# Side-chain swaps in a minibinder

The target was a putative Se/S carrier protein-like domain-containing protein from Lachnospiraceae.

Target sequence: MTKYYILFDNHEQAIKLRRDLQNAGIGSVIAPTPREASLCCGVCLRIDEQEYPALERYLKNNASTYRELKKINESFNAKRDSYL

Starting binder: HSKEKEDKKYFKKAVKNLKVLFKFQDEMELKDFINNLFDFAELVIKKFPKNKKYLKEAWKLVDEFISKSKHLDPKLMKKARKKLKKKFDKALKN

Predicted starting complex, target first:
Amino acid sequence: MTKYYILFDNHEQAIKLRRDLQNAGIGSVIAPTPREASLCCGVCLRIDEQEYPALERYLKNNASTYRELKKINESFNAKRDSYL
Amino acid sequence: HSKEKEDKKYFKKAVKNLKVLFKFQDEMELKDFINNLFDFAELVIKKFPKNKKYLKEAWKLVDEFISKSKHLDPKLMKKARKKLKKKFDKALKN
């Protein structure tokens, strides 16, 4: 399953964009930033694949502040999910 | 001199990121929060295997956040604490 992550320089950017996306009817979830992006803020926004077309249009049509948008295929991350 | 300053900066950033994560703990899936506690532990242990001060500070912070989150799922948080403590205890034996 593919998921999209929006990475930020600080959590204020994350809070603002999450609010703006919610107001636009685009689902997003606050999540920990992936460890590969350790230089970024500790929280990011995770968006399900189904929401991506609306997210893409929103970001194209609106001046939003974020560091990076990453696409991640999660179908083979079971190893990380098994800490417990 | 320069390495010590870089190590301190790196450790402080990792700590800051975990503190930011905890601010939003109620708004994220508990599984994501717990996995990040393990990622933080692994990061600090790998980066600072000989720095007992940073290892002790990292464990203290992890233990604090587990304690404050215990109400969300006491059984799961107890299991997480046990495994994380074992990781830090092993690292501190070096």
């Amino acid at each position: 399953m593919t998921k999209y992550y929006i990475l930020f320089d600080n959590h204020e950017q994350a809070i603002k964009l999450r609010r703006d996306l919610q107001n636009a009817g685009i689902g997003s979830v606050i999540a920990p930033t992936p460890r590969e992006a350790s230089l970024c803020c500790g929280v990011c926004l995770r968006i399900d694949e189904q929401e991506y077309p609306a997210l893409e249009r929103y970001l194209k049509n609106n001046a939003s502040t974020y560091r990076e948008l990453k696409k991640i295929n999660e179908s083979f991350n079971a190893k990380r999910d098994s800490y417990l | 001199h320069s390495k010590e300053k870089e190590d301190k900066k790196y450790f402080k950033k990792a700590v800051k990121n975990l503190k930011v994560l905890f601010k939003f703990q109620d708004e994220m899936e508990l599984k994501d929060f717990i996995n990040n506690l393990f990622d933080f532990a692994e990061l600090v242990i790998k980066k600072f295997p000989k720095n007992k001060k940073y290892l002790k500070e990292a464990w203290k912070l992890v233990d604090e956040f587990i304690s404050k989150s215990k109400h969300l799922d006491p059984k799961l948080m107890k299991k997480a604490r046990k495994k994380l403590k074992k990781k830090f205890d092993k690292a501190l034996k070096n």

All structures and binding changes here were computed predictions, not measurements.

## Step 1: Lys31Arg, Asp32Met and Asp39Trp

The predicted affinity with Lys31Arg, Asp32Met and Asp39Trp trailed that of the starting binder. In binder helix 2, Lys31 had grazed target Asp81, Asp32 had paired with target Arg46, and Asp39 with target Arg35 and Arg80. The variant could not be placed reliably, but removing two negative charges facing arginines probably hurt.

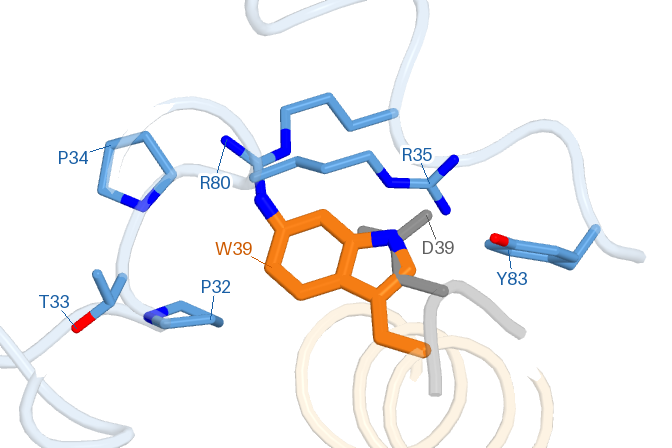
Asp39Trp, with the old side chain gray, the new one orange, and target residues including Arg35, Arg80 and Tyr83 blue. The close-ups each come from a single predicted structure, whose polar contacts are dashed; the text goes by what most predictions agree on, which may be fewer bonds.

## Step 2: Val20Lys, Phe33Met and Ala80Glu

Val20Lys, Phe33Met and Ala80Glu left a much weaker predicted binder. Binder Val20 had rested against target His11 and Val43, Phe33 had brushed target Pro32, and Ala80 had met target Leu84. No dependable complex emerged, though two swaps put charges where nonpolar side chains had packed, a plausible cost.

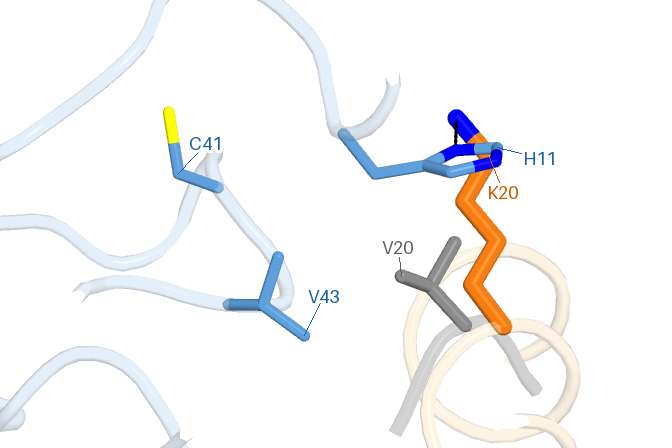
Val20Lys beside target His11, Cys41 and Val43.

## Step 3: Lys46Glu

Lys46Glu spared predicted affinity without improving it, and was not kept. Lys46, in binder helix 2, had no lasting partner, whereas glutamate formed a salt bridge with target Arg35. A new charge pair alone did not guarantee a gain.

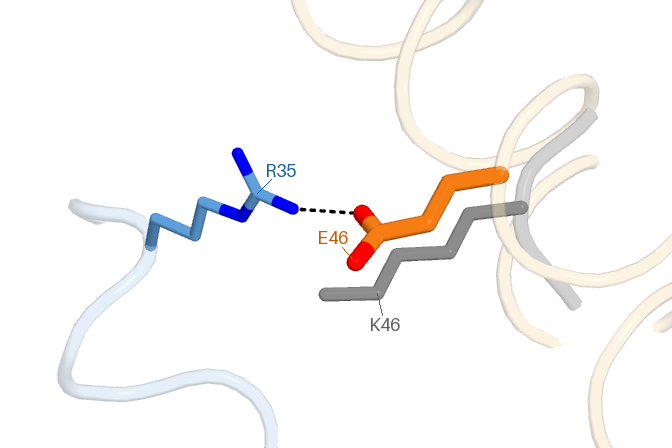
Lys46Glu with target Arg35.

## Step 4: Glu29Ile

Once Glu29Ile was made, the modelled interaction was about as strong as before, so the starting design stayed. This binder loop position lost its salt bridge to target Arg46, and isoleucine only skimmed that residue and target Val29. Elsewhere, binder Lys23 gained a hydrogen bond to target His11 while binder Val20 lost its packing there. These changes may have balanced out.

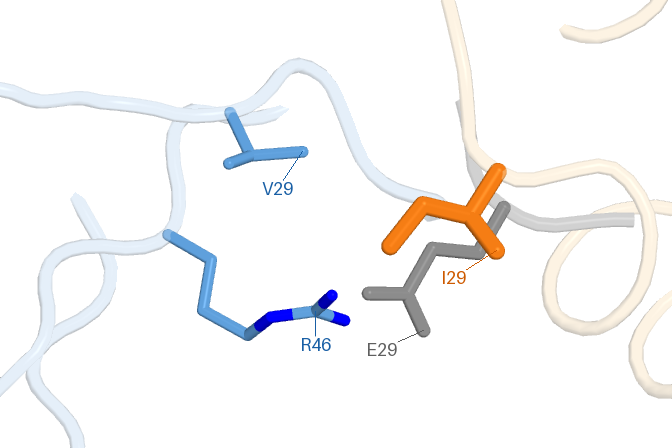
Glu29Ile near target Val29 and Arg46.

## Step 5: Phe24Thr, Lys31Asn and Phe38Met

The computed affinity with Phe24Thr, Lys31Asn and Phe38Met fell far below that of the starting design. Phe24, in binder helix 1, had nestled among target His11, Ile15, Ile30 and Val43, while binder Phe38 had covered target Tyr83 and Leu84. The new arrangement was uncertain. Losing both rings probably sacrificed hydrophobic packing, although no single swap could be blamed.

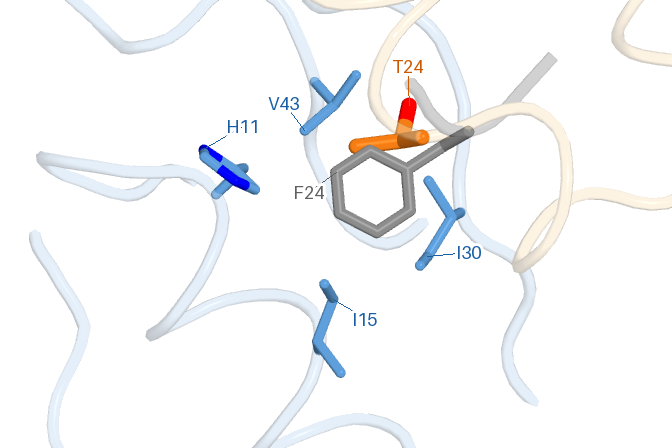
Phe24Thr among target His11, Ile15, Ile30 and Val43.

## Step 6: Lys13Asp, Phe24His and Ala80Val

Lys13Asp, Phe24His and Ala80Val made a weaker binder in the prediction, again without a trustworthy placement. Histidine is aromatic but more polar than phenylalanine, and may have suited the greasy patch less well. The other swaps reversed a charge near the target's Ser38 to Cys40 loop and added bulk beside target Leu84, so either could have contributed.

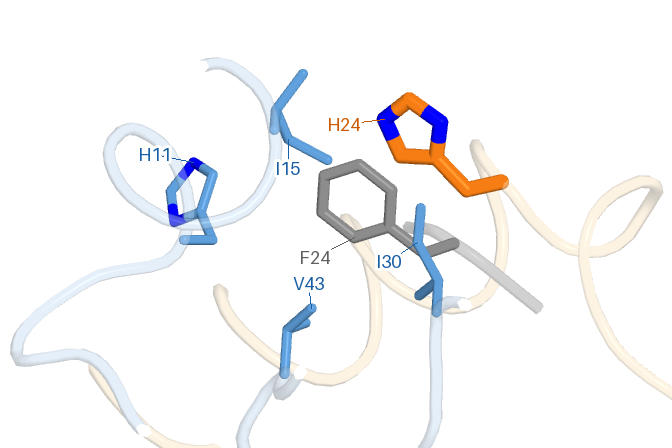
Phe24His with target His11, Ile15, Ile30 and Val43.

## Step 7: Leu43Glu

Leu43Glu greatly boosted predicted affinity and was carried forward. Leucine at this position in binder helix 2 had made no consistent contact, but glutamate formed a salt bridge with target Arg35. Binder Lys23 also gained a hydrogen bond to target His11. Glu46 had reached the same arginine without benefit, suggesting that the placement of the binder's negative charge mattered.

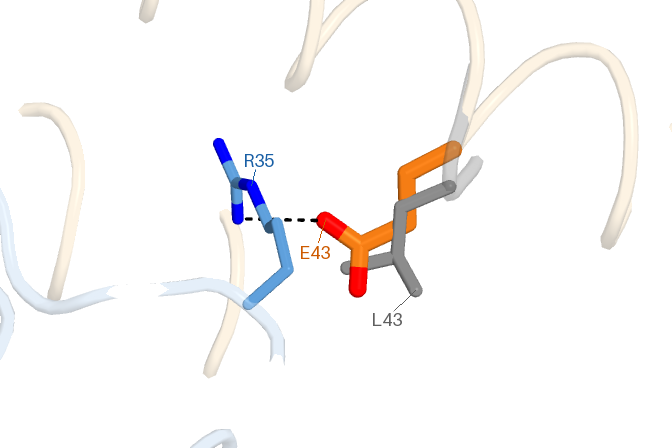
Leu43Glu beside target Arg35.

## Step 8: Asp32Asn, Asp39Glu and Lys79Ile

With Asp32Asn, Asp39Glu and Lys79Ile, the predicted interaction was severely undermined relative to the best design so far. The swaps neutralized a partner of target Arg46, lengthened the acid that had held target Arg80 and Tyr83, and replaced a lysine lying against target Leu84. Exact charge and reach may have mattered, but there was no reliable structure to confirm this.

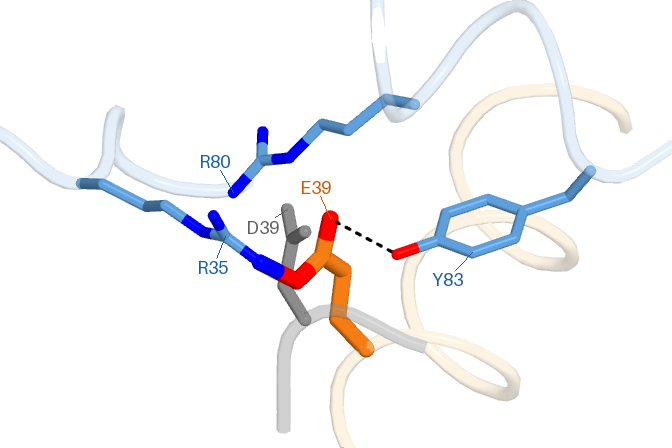
Asp39Glu with target Arg35, Arg80 and Tyr83.

## Step 9: Glu29Asp and Lys79Arg

The affinity expected from Glu29Asp and Lys79Arg lagged far behind that of the best design so far. The shorter acid in the binder's loop lost the salt bridge to target Arg46, while Arg79 in binder helix 4 still lay against target Leu84. Losing that bridge had been tolerated in step 4, so the contacts did not readily explain the drop.

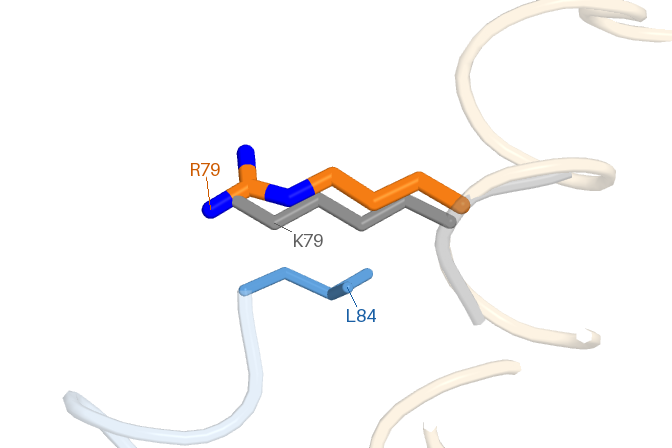
Lys79Arg next to target Leu84.

## Step 10: Glu29Pro

Glu29Pro left a far weaker predicted binder. The binder's loop traded its salt bridge with target Arg46 for packing against target Val29. Proline also restricts the backbone, which may have been awkward in this version of the binder.

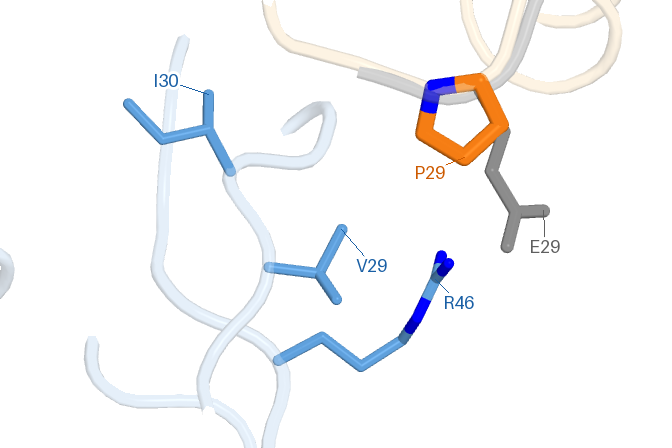
Glu29Pro near target Val29, Ile30 and Arg46.

## Step 11: Glu29Pro and Lys46Glu

Together, Glu29Pro and Lys46Glu badly compromised computed affinity. Binder Glu29 had paired with target Arg46, while binder Lys46 had lacked a regular partner. The new contacts could not be established, but the added acid did not rescue the proline.

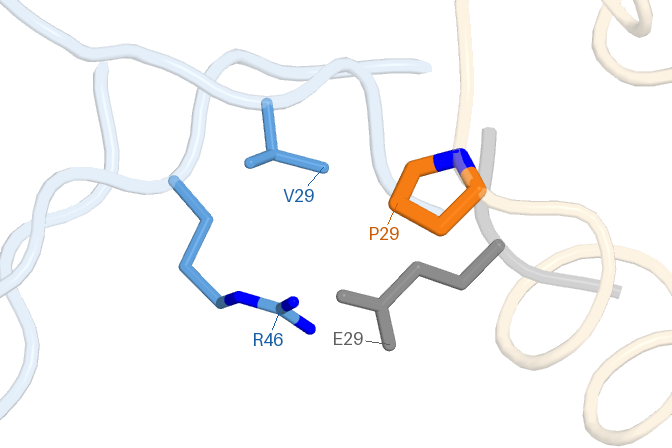
Glu29Pro with target Val29 and Arg46.

## Step 12: Lys46Glu

Once Lys46Glu was made alone, the modelled interaction weakened. Neither side chain held a steady contact with the target, leaving no direct explanation. The swap had been neutral in step 3; with binder Glu43 now engaging target Arg35, another acid a helical turn away perhaps added only repulsion.

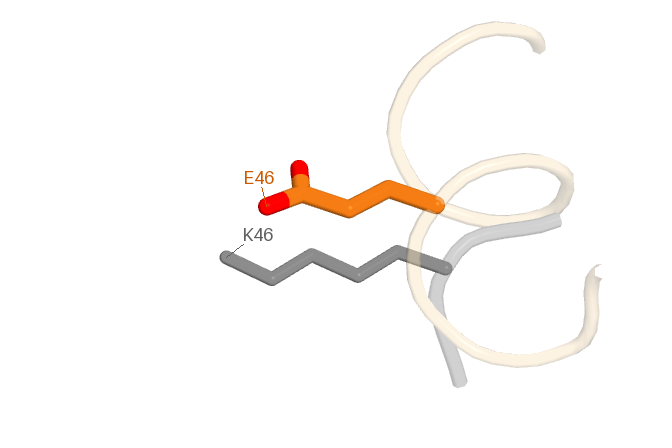
Lys46Glu, with no target residue close enough to draw.

## Step 13: Lys5Leu, Leu21Val and Glu29Pro

The predicted affinity conferred by Lys5Leu, Leu21Val and Glu29Pro exceeded that of the best design so far, and all three were kept. In the binder, position 5 made no lasting target contact before or after, Val21 retained leucine's packing against target Pro32, and Pro29 met target Val29. Binder Lys13 gained a hydrogen bond to the backbone of target Cys40, Met28 reached target Ala31, and Lys31 paired with target Asp81.

Proline had been costly alone, so its effect depended on its companions. Perhaps the smaller valine let the binder settle differently, but neither companion was tested separately.

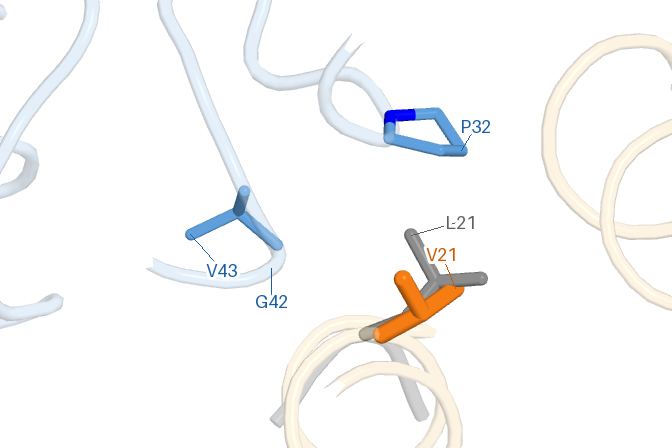
Leu21Val beside target Pro32, Gly42 and Val43.

## Step 14: Lys83Tyr

Lys83Tyr produced a weaker predicted binder. The lysine in binder helix 4 had hydrogen-bonded to the backbone of target Tyr83, whereas the new ring simply leaned against that residue. Binder Lys13 and Asn17 also lost hydrogen bonds to the target's backbone. New contacts with target Arg80 and Leu84 apparently did not compensate.

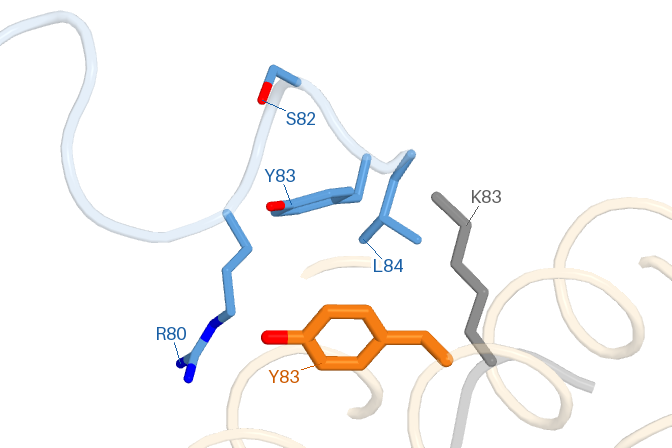
Binder Lys83Tyr with target Arg80, Ser82, Tyr83 and Leu84.

## Step 15: Val20Ser, Leu76Phe and Lys83Ala

Val20Ser, Leu76Phe and Lys83Ala reduced the expected affinity. Binder Ser20 gave up valine's packing against target Val43 and hydrogen-bonded to target His11, which lost its bond to binder Lys23. Binder Phe76 stayed against target Leu84. Target Tyr83 lost hydrogen bonds from binder positions 39 and 83, partly echoing step 14, though the swaps' effects could not be separated.

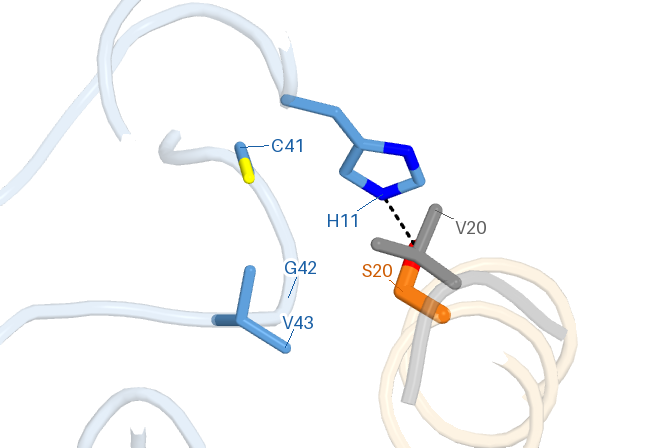
Val20Ser near target His11, Cys41, Gly42 and Val43.

## Step 16: Asn17Leu and Asn36Gly

With Asn17Leu and Asn36Gly in place, the predicted interaction was strengthened, and both were carried forward. In binder helix 1, Leu17 surrendered a hydrogen bond to the backbone of target Gly42 but packed across target Arg35, Cys41 and Gly42. In helix 2, Gly36 only grazed target Pro32, where asparagine had packed. The backbone of binder Ala14 also gained a hydrogen bond to target Arg35. Broader nonpolar contact, room freed by glycine, or both could have helped.

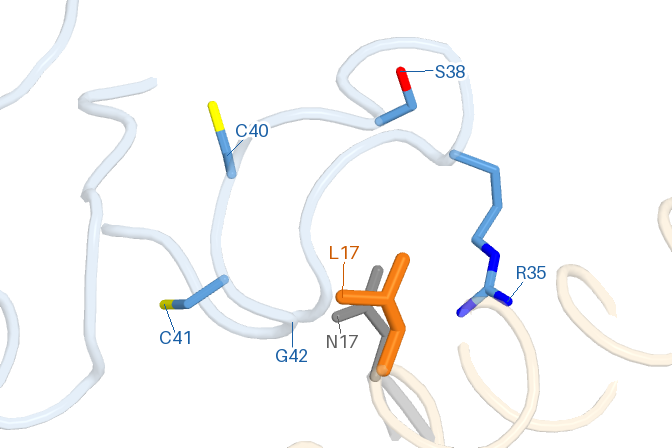
Asn17Leu with target Arg35, Ser38, Cys40, Cys41 and Gly42.

## Step 17: Lys31Ser

The computed affinity with Lys31Ser fell short of that of the best design so far. Binder Lys31 had packed against target Asp81 and formed a salt bridge with it; the short, neutral serine did neither. Binder Ala14 and Leu17 also lost their contacts with target Arg35, suggesting that the effect spread beyond the swapped site.

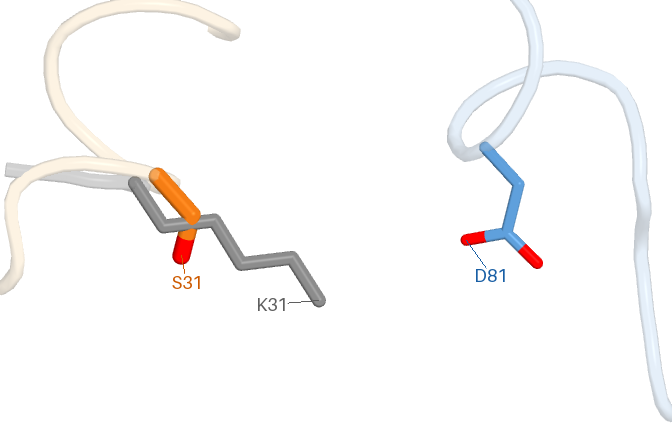
Lys31Ser beside target Asp81.

## The final design and what the predictions favored

The best design came from step 16 and was predicted to bind far better than the start. It carried Lys5Leu, Asn17Leu, Leu21Val, Glu29Pro, Asn36Gly and Leu43Glu.

Final binder: HSKELEDKKYFKKAVKLLKVVFKFQDEMPLKDFINGLFDFAEEVIKKFPKNKKYLKEAWKLVDEFISKSKHLDPKLMKKARKKLKKKFDKALKN

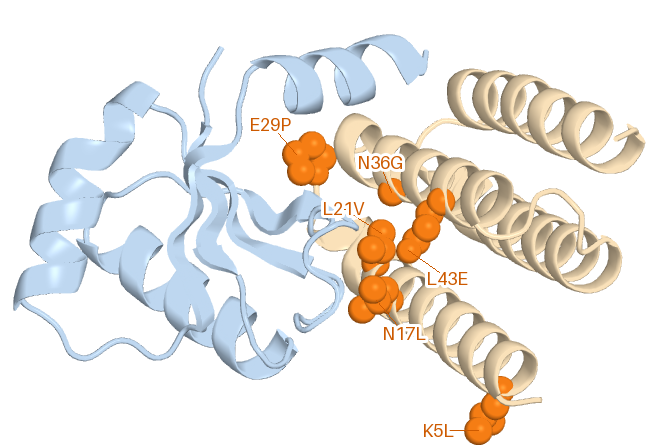
The final complex, with the target pale blue, the binder pale orange, and side chains that differ from the start as orange spheres.

The predictions favored well-placed acids facing the target's arginines: binder Glu43 at Arg35, Asp39 at Arg80, Asp32 at Arg46 and Glu27 at Arg18. Of these, only Glu43 was tested alone. They also favored lysines at binder positions 31 and 83, reaching target Asp81 and the backbone of target Tyr83.

Nonpolar side chains carried much of the rest. Binder Phe24 covered target Ile15, Ile30 and Val43, flanked by binder Leu17, Val20, Val21 and Met28, while binder Ile34, Phe38 and Leu76 gathered around target Leu84.

The predictions argued against a second acid at binder position 46 beside Glu43, and against proline at 29 without its companion swaps. More tentatively, since the evidence came from combined swaps, they disfavored polar residues at binder positions 20 and 24 and the replacement of Asp32, Phe38 or Asp39.